Q: The target is the QsdR TetR regulatory C-terminal domain-containing protein: MPAAPRHTAATPHRDAAPASSGREAAFRLARRQFREGTRIEMQALANELGVSRMTLNRWVGSRDRLLGEVNWSLAKPTLDLCRRKAATSGIDAVAQTLEGFIATVLDAPFMRTFLRQEGEIALRILTTRSSELQHNFIAYVTDLLREELPDPPGGLPLEDLAYLVVRIAESFCYVDMITGGEPDATKVGAAIRRLLS

The starting nanobody is: QVQLQESGGGLVQPGGSLRLSCAASGFTFSDYWMSWVRQAPGEGREWVSTIGRSGKLLYYADSVEGRFTIARDNVKNTLYLLMDSLKSDDTAVYYCARGFDLTIDPEDEYWGQGTQVTVSS

Predicted structure:
């Protein structure tokens, strides 16, 4: 049974839906397209929703911000699962969580498609201020470190340490675009253990 | 056309076991993550388990961890769920779904028609 949207052809434009409901519809449509491997085109998205490009931008912001939000909506539950599967405490819990998360990202078909189709634009969306994803990821790891490392190494504030952990994860996840190397989740775990010991 | 067909449900006593199957066609099965979701009467759909493309990455909801085993056969294009130590709370219609989505959005997934599992004494 297909789960495709059942209201793809909009009636003639009506009064604009409230921002929260229109925003939700736009987000859900973008997420569905992303998971199907479809490149997100903002004008096409607006057309399908029956609104102007300007209205869509008011609802969800830029394409970068929308795709960052879509990516985080998939990433956070995955991190939560990896965290539950990891060792219950300490450096090993942090390393296993991030290693498991990166292994999942590297295996996900929609992520492989996204990285191939977008190239360096995907890096902009995933690792810069063009979206909220990097901020959310660092905040997540900060909370993980706070829980698992009551006495963290070195003289870095916890948030700076979390930033380094995130950058390590990203460096081996996207290494093929950075240096031409092969992405490798096991190096993520190993490097995190080294950093935190 | 993507088609997913679940089977193997039935009536079972608490503590019992069942094996669910899902026959897949209309797409390259080994290129996709596959999931099981369930829906109890009067409730929303609940994610149960997800398996990665090669069968090496396995994920389970807390409510079933340790009791259920997900597996796939990429030669037969079939997804499995081995359910052990069944409880009354496991009573639901079980759906096979293509993709990975821990938040489970029925408008965004290809689903089978489901198979009923009933656990009662």
């Amino acid at each position: 049974m297909p789960a495709a949207p059942r209201h793809t052809a909009a009636t003639p434009h009506r009064d604009a839906a409230p921002a929260s409901s229109g925003r939700e519809a736009a987000f859900r449509l973008a997420r569905r397209q992303f998971r199907e491997g479809t490149r997100i085109e903002m004008q096409a998205l607006a057309n399908e929703l029956g609104v102007s490009r300007m209205t869509l931008n008011r609802w969800v912001g830029s394409r970068d911000r929308l795709l960052g939000e879509v990516n985080w909506s998939l990433a956070k539950p995955t991190l939560d699962l990896c965290r539950r599967k990891a060792a219950t405490s300490g450096i090993d819990a942090v390393a296993q969580t991030l290693e498991g998360f990166i292994a999942t990202v590297l295996d996900a078909p929609f992520m492989r498609t996204f990285l191939r189709q977008e190239g360096e634009i995907a890096l902009r969306i995933l690792t810069t201020r063009s979206s909220e994803l990097q901020h959310n990821f660092i905040a997540y790891v900060t909370d993980l470190l706070r829980e698992e490392l009551p006495d963290p190494p070195g003289g870095l504030p916890l948030e700076d340490l979390a930033y380094l952990v995130v950058r390590i994860a990203e460096s081996f996840c996207y290494v093929d675009m950075i240096t031409g190397g092969e992405p490798d989740a096991t190096k993520v775990g190993a490097a995190i253990r080294r950093l935190l010991s | 056309q993507v088609q997913l067909q679940e089977s193997g449900g039935g009536l079972v006593q608490p503590g019992g076991s069942l094996r669910l199957s899902c026959a897949a066609s209309g797409f390259t099965f080994s290129d996709y993550w596959m999931s099981w979701v369930r829906q109890a009467p009067g409730e929303g759909r609940e994610w149960v388990s997800t398996i990665g493309r090669s069968g090496k990455l396995l994920y389970y909801a807390d409510s079933v961890e340790g009791r259920f085993t997900i597996a796939r056969d990429n030669v037969k294009n079939t997804l499995y769920l081995l359910m052990d130590s069944l409880k009354s709370d496991d009573t639901a219609v079980y759906y096979c779904a293509r993709g990975f989505d821990l938040t489970i959005d029925p408008e965004d997934e290809y689903w089978g028609q489901g198979t009923q599992v009933t656990v009662s004494s």

A: Every structure and binding outcome here is a computed prediction, not a measurement.

Q: With the starting design as our template, does W33N undermine what it already does well?

A: Yes, predicted binding suffers badly. In CDR1, W33 lies against target T104, D107, A108 and P109, hydrogen bonding to both the backbone and side chain of D107. With asparagine, no reliable pose emerges, probably because a small amide cannot cover the same surface as the broad indole ring.

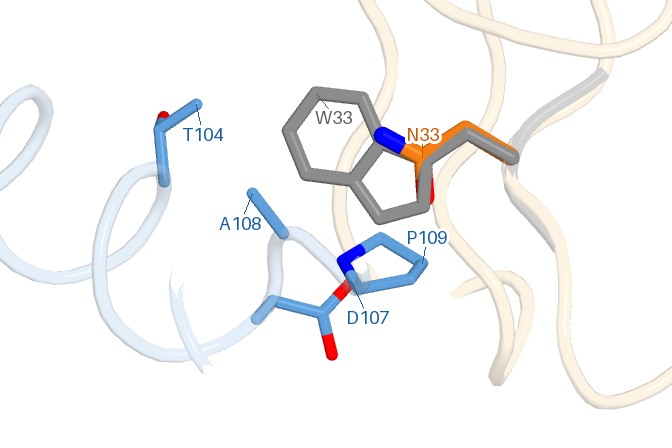
W33N is overlaid on the earlier pose beside target T104, D107, A108 and P109, with the old side chain gray, the new orange and target residues blue. Only one of the repeated predictions is pictured each time, with dashes for its possible hydrogen bonds; the discussion ignores those that don't recur across predictions.

Q: Is binding enhanced by L58E?

A: No, it is predicted to be essentially unaltered. This CDR2 leucine hydrogen bonds to target K85 through its backbone, so the side chain may matter little. The pose shifts, and glutamate only grazes K85 despite their opposite charges.

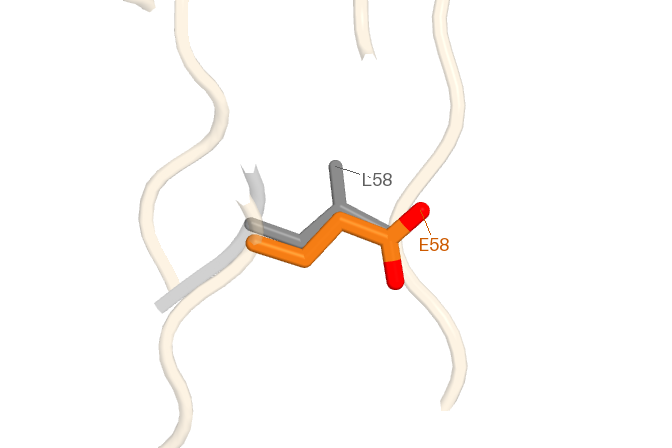
L58E is shown with no target residue near enough to draw.

Q: Would Y110V be worth keeping?

A: Not especially; computed binding barely changes. The pose moves, but neither side chain at this CDR3 position keeps a steady hold on the target.

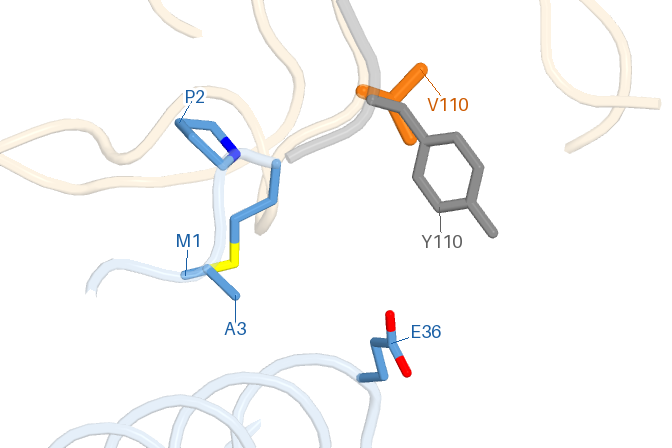
Y110V is shown with target M1, P2, A3 and E36.

Q: Is Y59T worse at binding than the template?

A: Yes, it is predicted to be far worse. In CDR2, Y59 rests against target helix residues L81 and T104 and hydrogen bonds to T104. Threonine keeps a hydroxyl but presumably lacks the ring's reach and surface, and the binder's placement becomes uncertain.

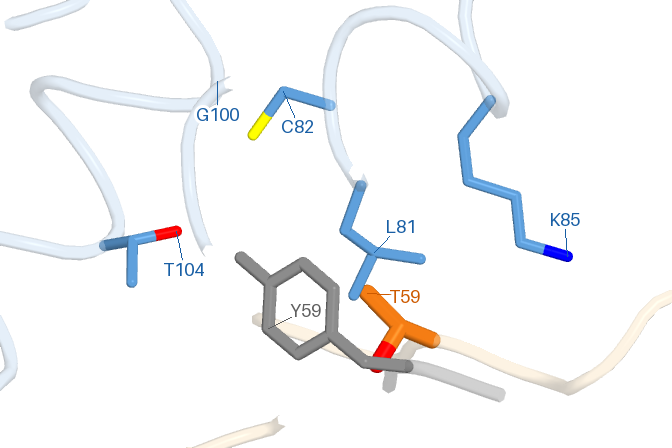
Y59T is shown with target L81, K85 and T104.

Q: Is L57R an upgrade?

A: No, a large predicted downgrade. This CDR2 leucine sits against target A103 and D107. Arginine might seem a natural partner for that aspartate, yet it gives no dependable pose, suggesting that the spot suits compact nonpolar packing.

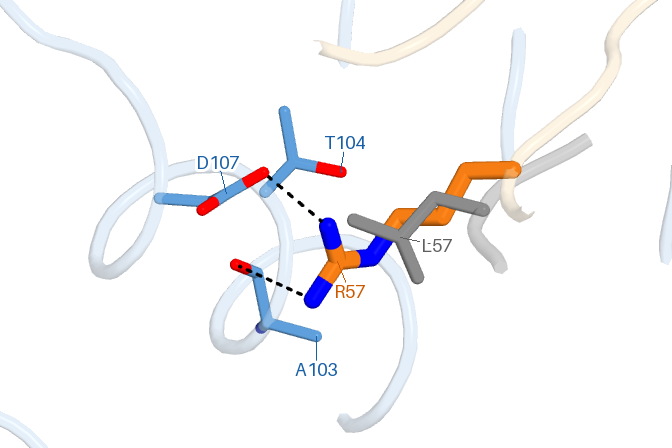
L57R is shown with target A103, T104 and D107.

Q: Does R53Y undermine what the template does well?

A: Yes, modelled binding weakens. In CDR2, R53 forms a salt bridge with target D107 and hydrogen bonds to its backbone. Tyrosine loses both links, though it keeps its own backbone bond to D107 and meets target A108, P109 and F110. The shifted pose also loosens binder W33's hold, and the new packing apparently cannot compensate.

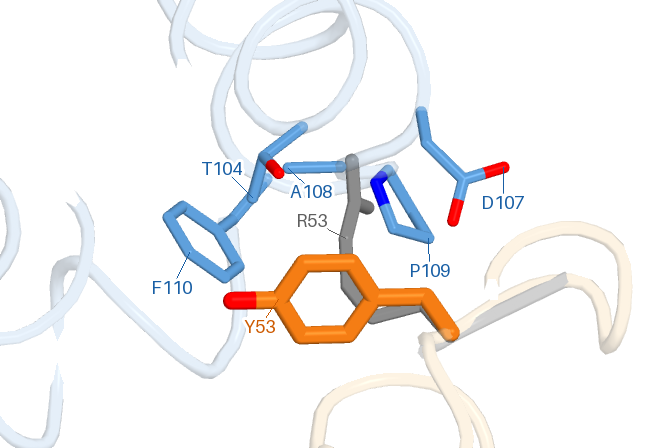
R53Y is shown with target D107, A108, P109 and F110, the old binder overlaid on the new pose.

Q: Is binding enhanced by D108K?

A: No, the prediction is about the same. This CDR3 aspartate touches target R32, whereas lysine finds no lasting partner. The pose shifts and binder E109 loses its salt bridge to target R35. The contacts do not explain why this costs so little.

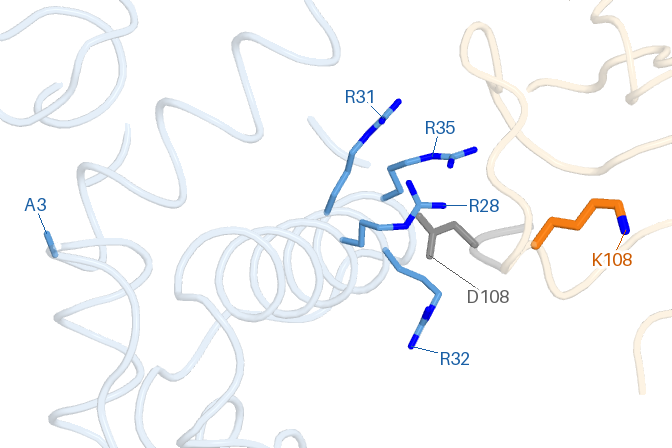
D108K is shown with target R31, R32 and R35.

Q: If G99T were adopted, would it be worth keeping?

A: Yes, predicted binding improves, and this variant becomes the template. Neither residue makes steady target contact, so threonine may act indirectly by restricting CDR3's shape. Binder F100 moves from target T78 to R35 and E36, binder D101 gains target F110, and binder L102 leaves target P77.

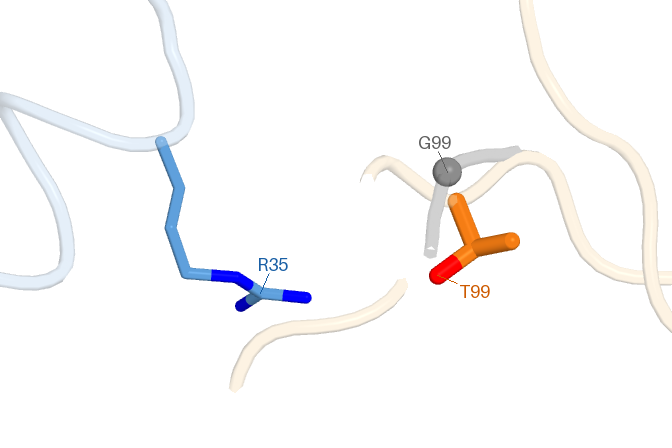
G99T is shown with target R35.

Q: Is G52I+E107R worse than the template?

A: Yes, far worse in the prediction. In CDR2, isoleucine presses against target D107, which glycine only brushes. In CDR3, arginine turns a salt bridge with target R28 into a meeting of positive charges. Crowding and repulsion are both plausible, but this step cannot separate them.

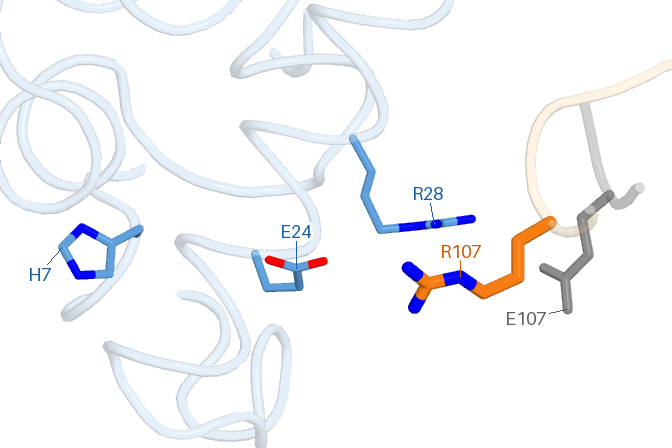
E107R is shown with target H7, E24 and R28.

Q: Is T99Y an upgrade?

A: No, a predicted downgrade. Tyrosine makes only glancing contact with target R35, while binder E109 loses its salt bridge there and binder Y59 leaves target K85. The bulky ring may disturb a loop arrangement that threonine supports.

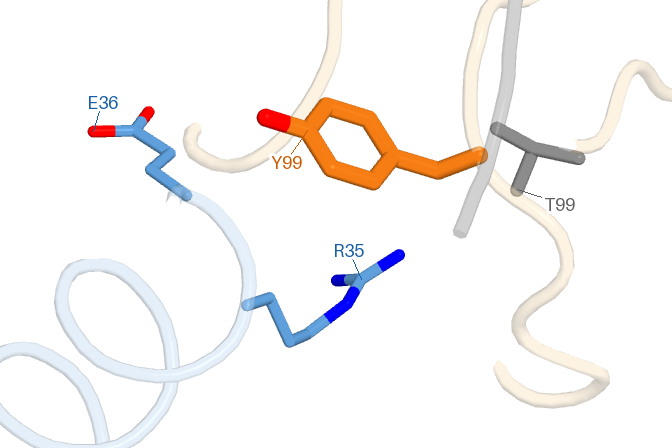
T99Y is shown with target R35 and E36.

Q: Does F100L+T103I undermine the template's strengths?

A: No, it is predicted to build on them, and both CDR3 replacements join the template. Leucine keeps contact with target R35 and F110 but releases E36. Isoleucine gives up threonine's hydrogen bond to target R31, keeps P77, and adds L74 and a backbone hydrogen bond to R35. As the pose shifts, binder D105 also pairs with target R35. Added nonpolar packing may help, though neither replacement can be credited alone.

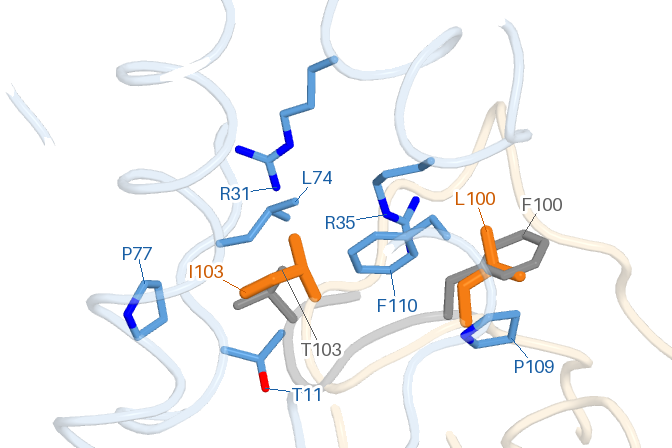
F100L+T103I is shown with target R31, R35, L74, P77 and F110, the old binder overlaid on the new pose.

Q: Is binding enhanced by I103W?

A: No, computed binding is greatly diminished. Tryptophan retains isoleucine's contacts and also reaches target R31. However, binder D105 loses its salt bridge to that arginine and binder W47 parts from target L81, suggesting that the larger ring fits at the expense of other contacts.

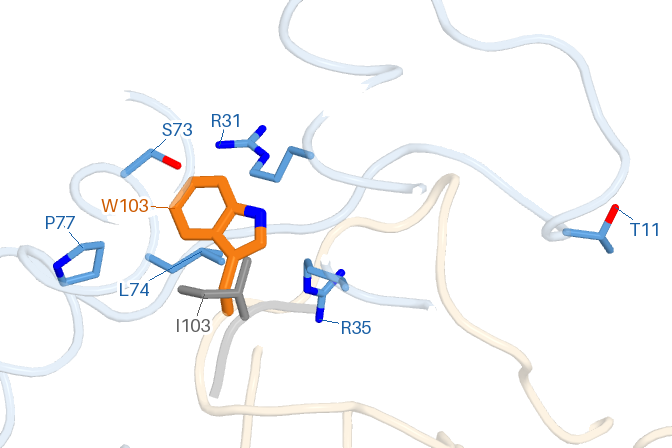
I103W is shown with target R31, R35, L74 and P77.

Q: Would D105Q be worth keeping?

A: Yes, modelled binding improves, so it enters the template. This CDR3 position trades salt bridges with target R31 and R35 for simple packing against R35, and binder I103 loses its backbone bond there. In the shifted pose, binder framework residue D62 gains a salt bridge to target R84. That may compensate, but the contacts do not fully explain the gain.

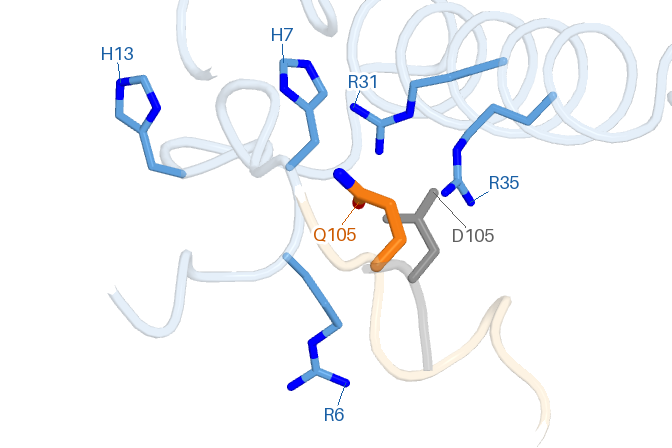
D105Q is shown with target R31 and R35.

Q: Is T50L+L100F worse than the template?

A: Yes, it is expected to bind far worse. Binder position 50, in CDR2, has no steady target contact either way, while the restored phenylalanine swaps target F110 for E36. The pose moves, detaching binder Y60 and D62 from target K85, and binder I103 from target T78. Either replacement could be responsible.

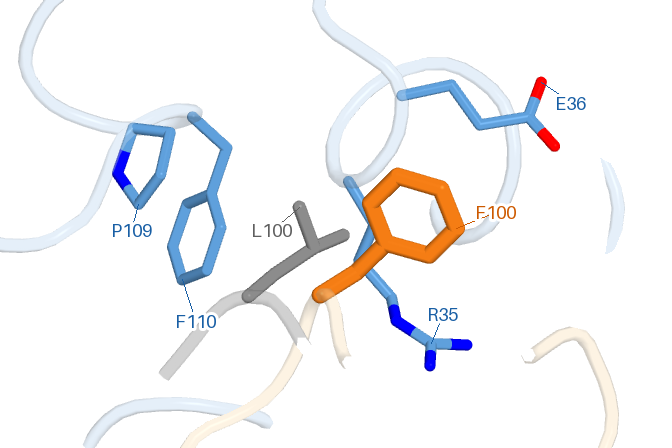
L100F is shown with target R35, E36, P109 and F110.

Q: Is E109D an upgrade?

A: No, a steep predicted downgrade. Both acids at this CDR3 position form a salt bridge with target R35. The shorter aspartate may pull the binder into a poorer pose to keep it, but the shift also adds contacts elsewhere, so the cause is unclear.

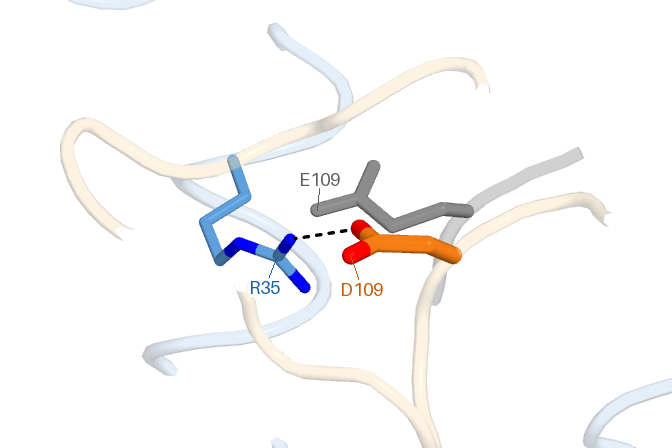
E109D is shown with target R35.

Q: Does W33K undermine what the template does well?

A: Yes, severely, according to the prediction. Tryptophan covers target T104 and D107 and hydrogen bonds to the latter, while lysine yields no trustworthy pose. As with asparagine, the missing ring is the likely problem, even with a charge that complements D107.

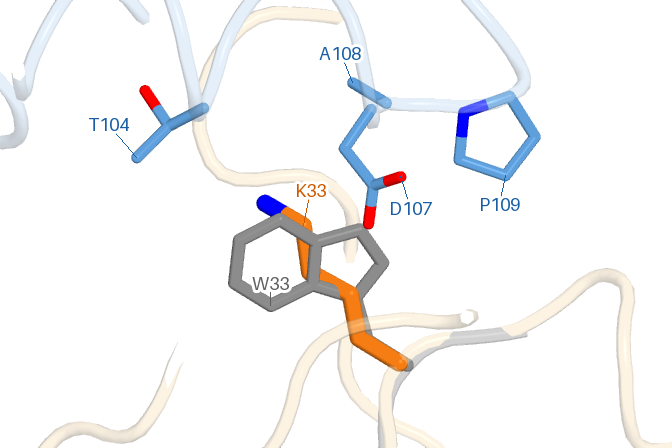
W33K is overlaid on the earlier pose beside target T104, D107, A108 and P109.

Q: Is binding enhanced by Q105Y+E109Y?

A: No, predicted binding is diminished. In a shifted pose, binder Y105 extends glutamine's contact with target R35 to include R31 and L74. Binder Y109 gives up the R35 salt bridge and only skims target T11 and P12. That loss may outweigh the added packing, though this step isolates neither replacement.

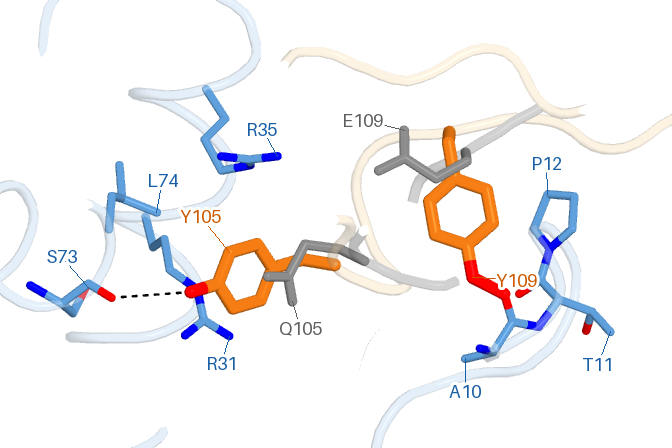
Q105Y+E109Y is shown with target T11, P12, R31, R35 and L74.

Q: Which design ranks best overall?

A: The one carrying G99T+F100L+T103I+D105Q, which has a confidently modelled interface and is predicted to bind far better than the start: QVQLQESGGGLVQPGGSLRLSCAASGFTFSDYWMSWVRQAPGEGREWVSTIGRSGKLLYYADSVEGRFTIARDNVKNTLYLLMDSLKSDDTAVYYCARTLDLIIQPEDEYWGQGTQVTVSS

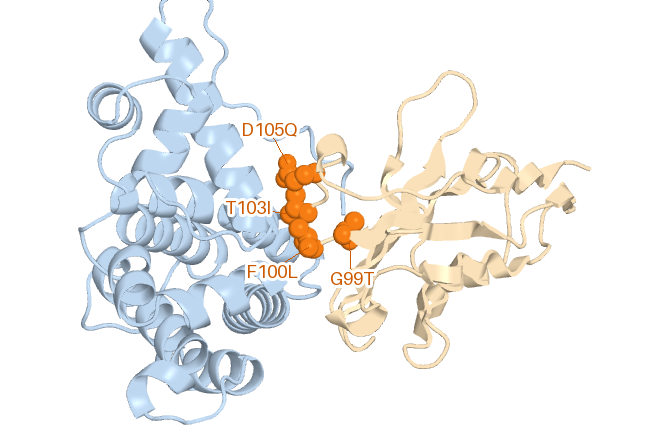
The whole complex is shown with the target pale blue, the binder pale orange and the side chains of G99T+F100L+T103I+D105Q as orange spheres.

Q: What does this target want from a binder?

A: Around the target helix bearing A103, T104 and D107, the predictions favor a binder with tryptophan at 33, arginine at 53, leucine at 57 and tyrosine at 59, combining close packing with polar bonds to D107. Binder framework acids D62 and E65 meet the target's basic R84 and K85 patch.

In CDR3, they favor threonine at 99, perhaps for loop shape, and medium-sized nonpolar side chains: L100 by target R35 and F110, L102 by target L81, and I103 by target P77 and T78. Binder D101, D108 and E109 surround target R35 with negative charge, although neutral glutamine is preferred to aspartate at 105.

They weigh against removing the binder's rings at 33 or 59, putting arginine at 57 or tyrosine at 53, adding bulky aromatics at 99 or 103, and shortening E109. A complementary charge appears to be no substitute for the size and reach a position needs.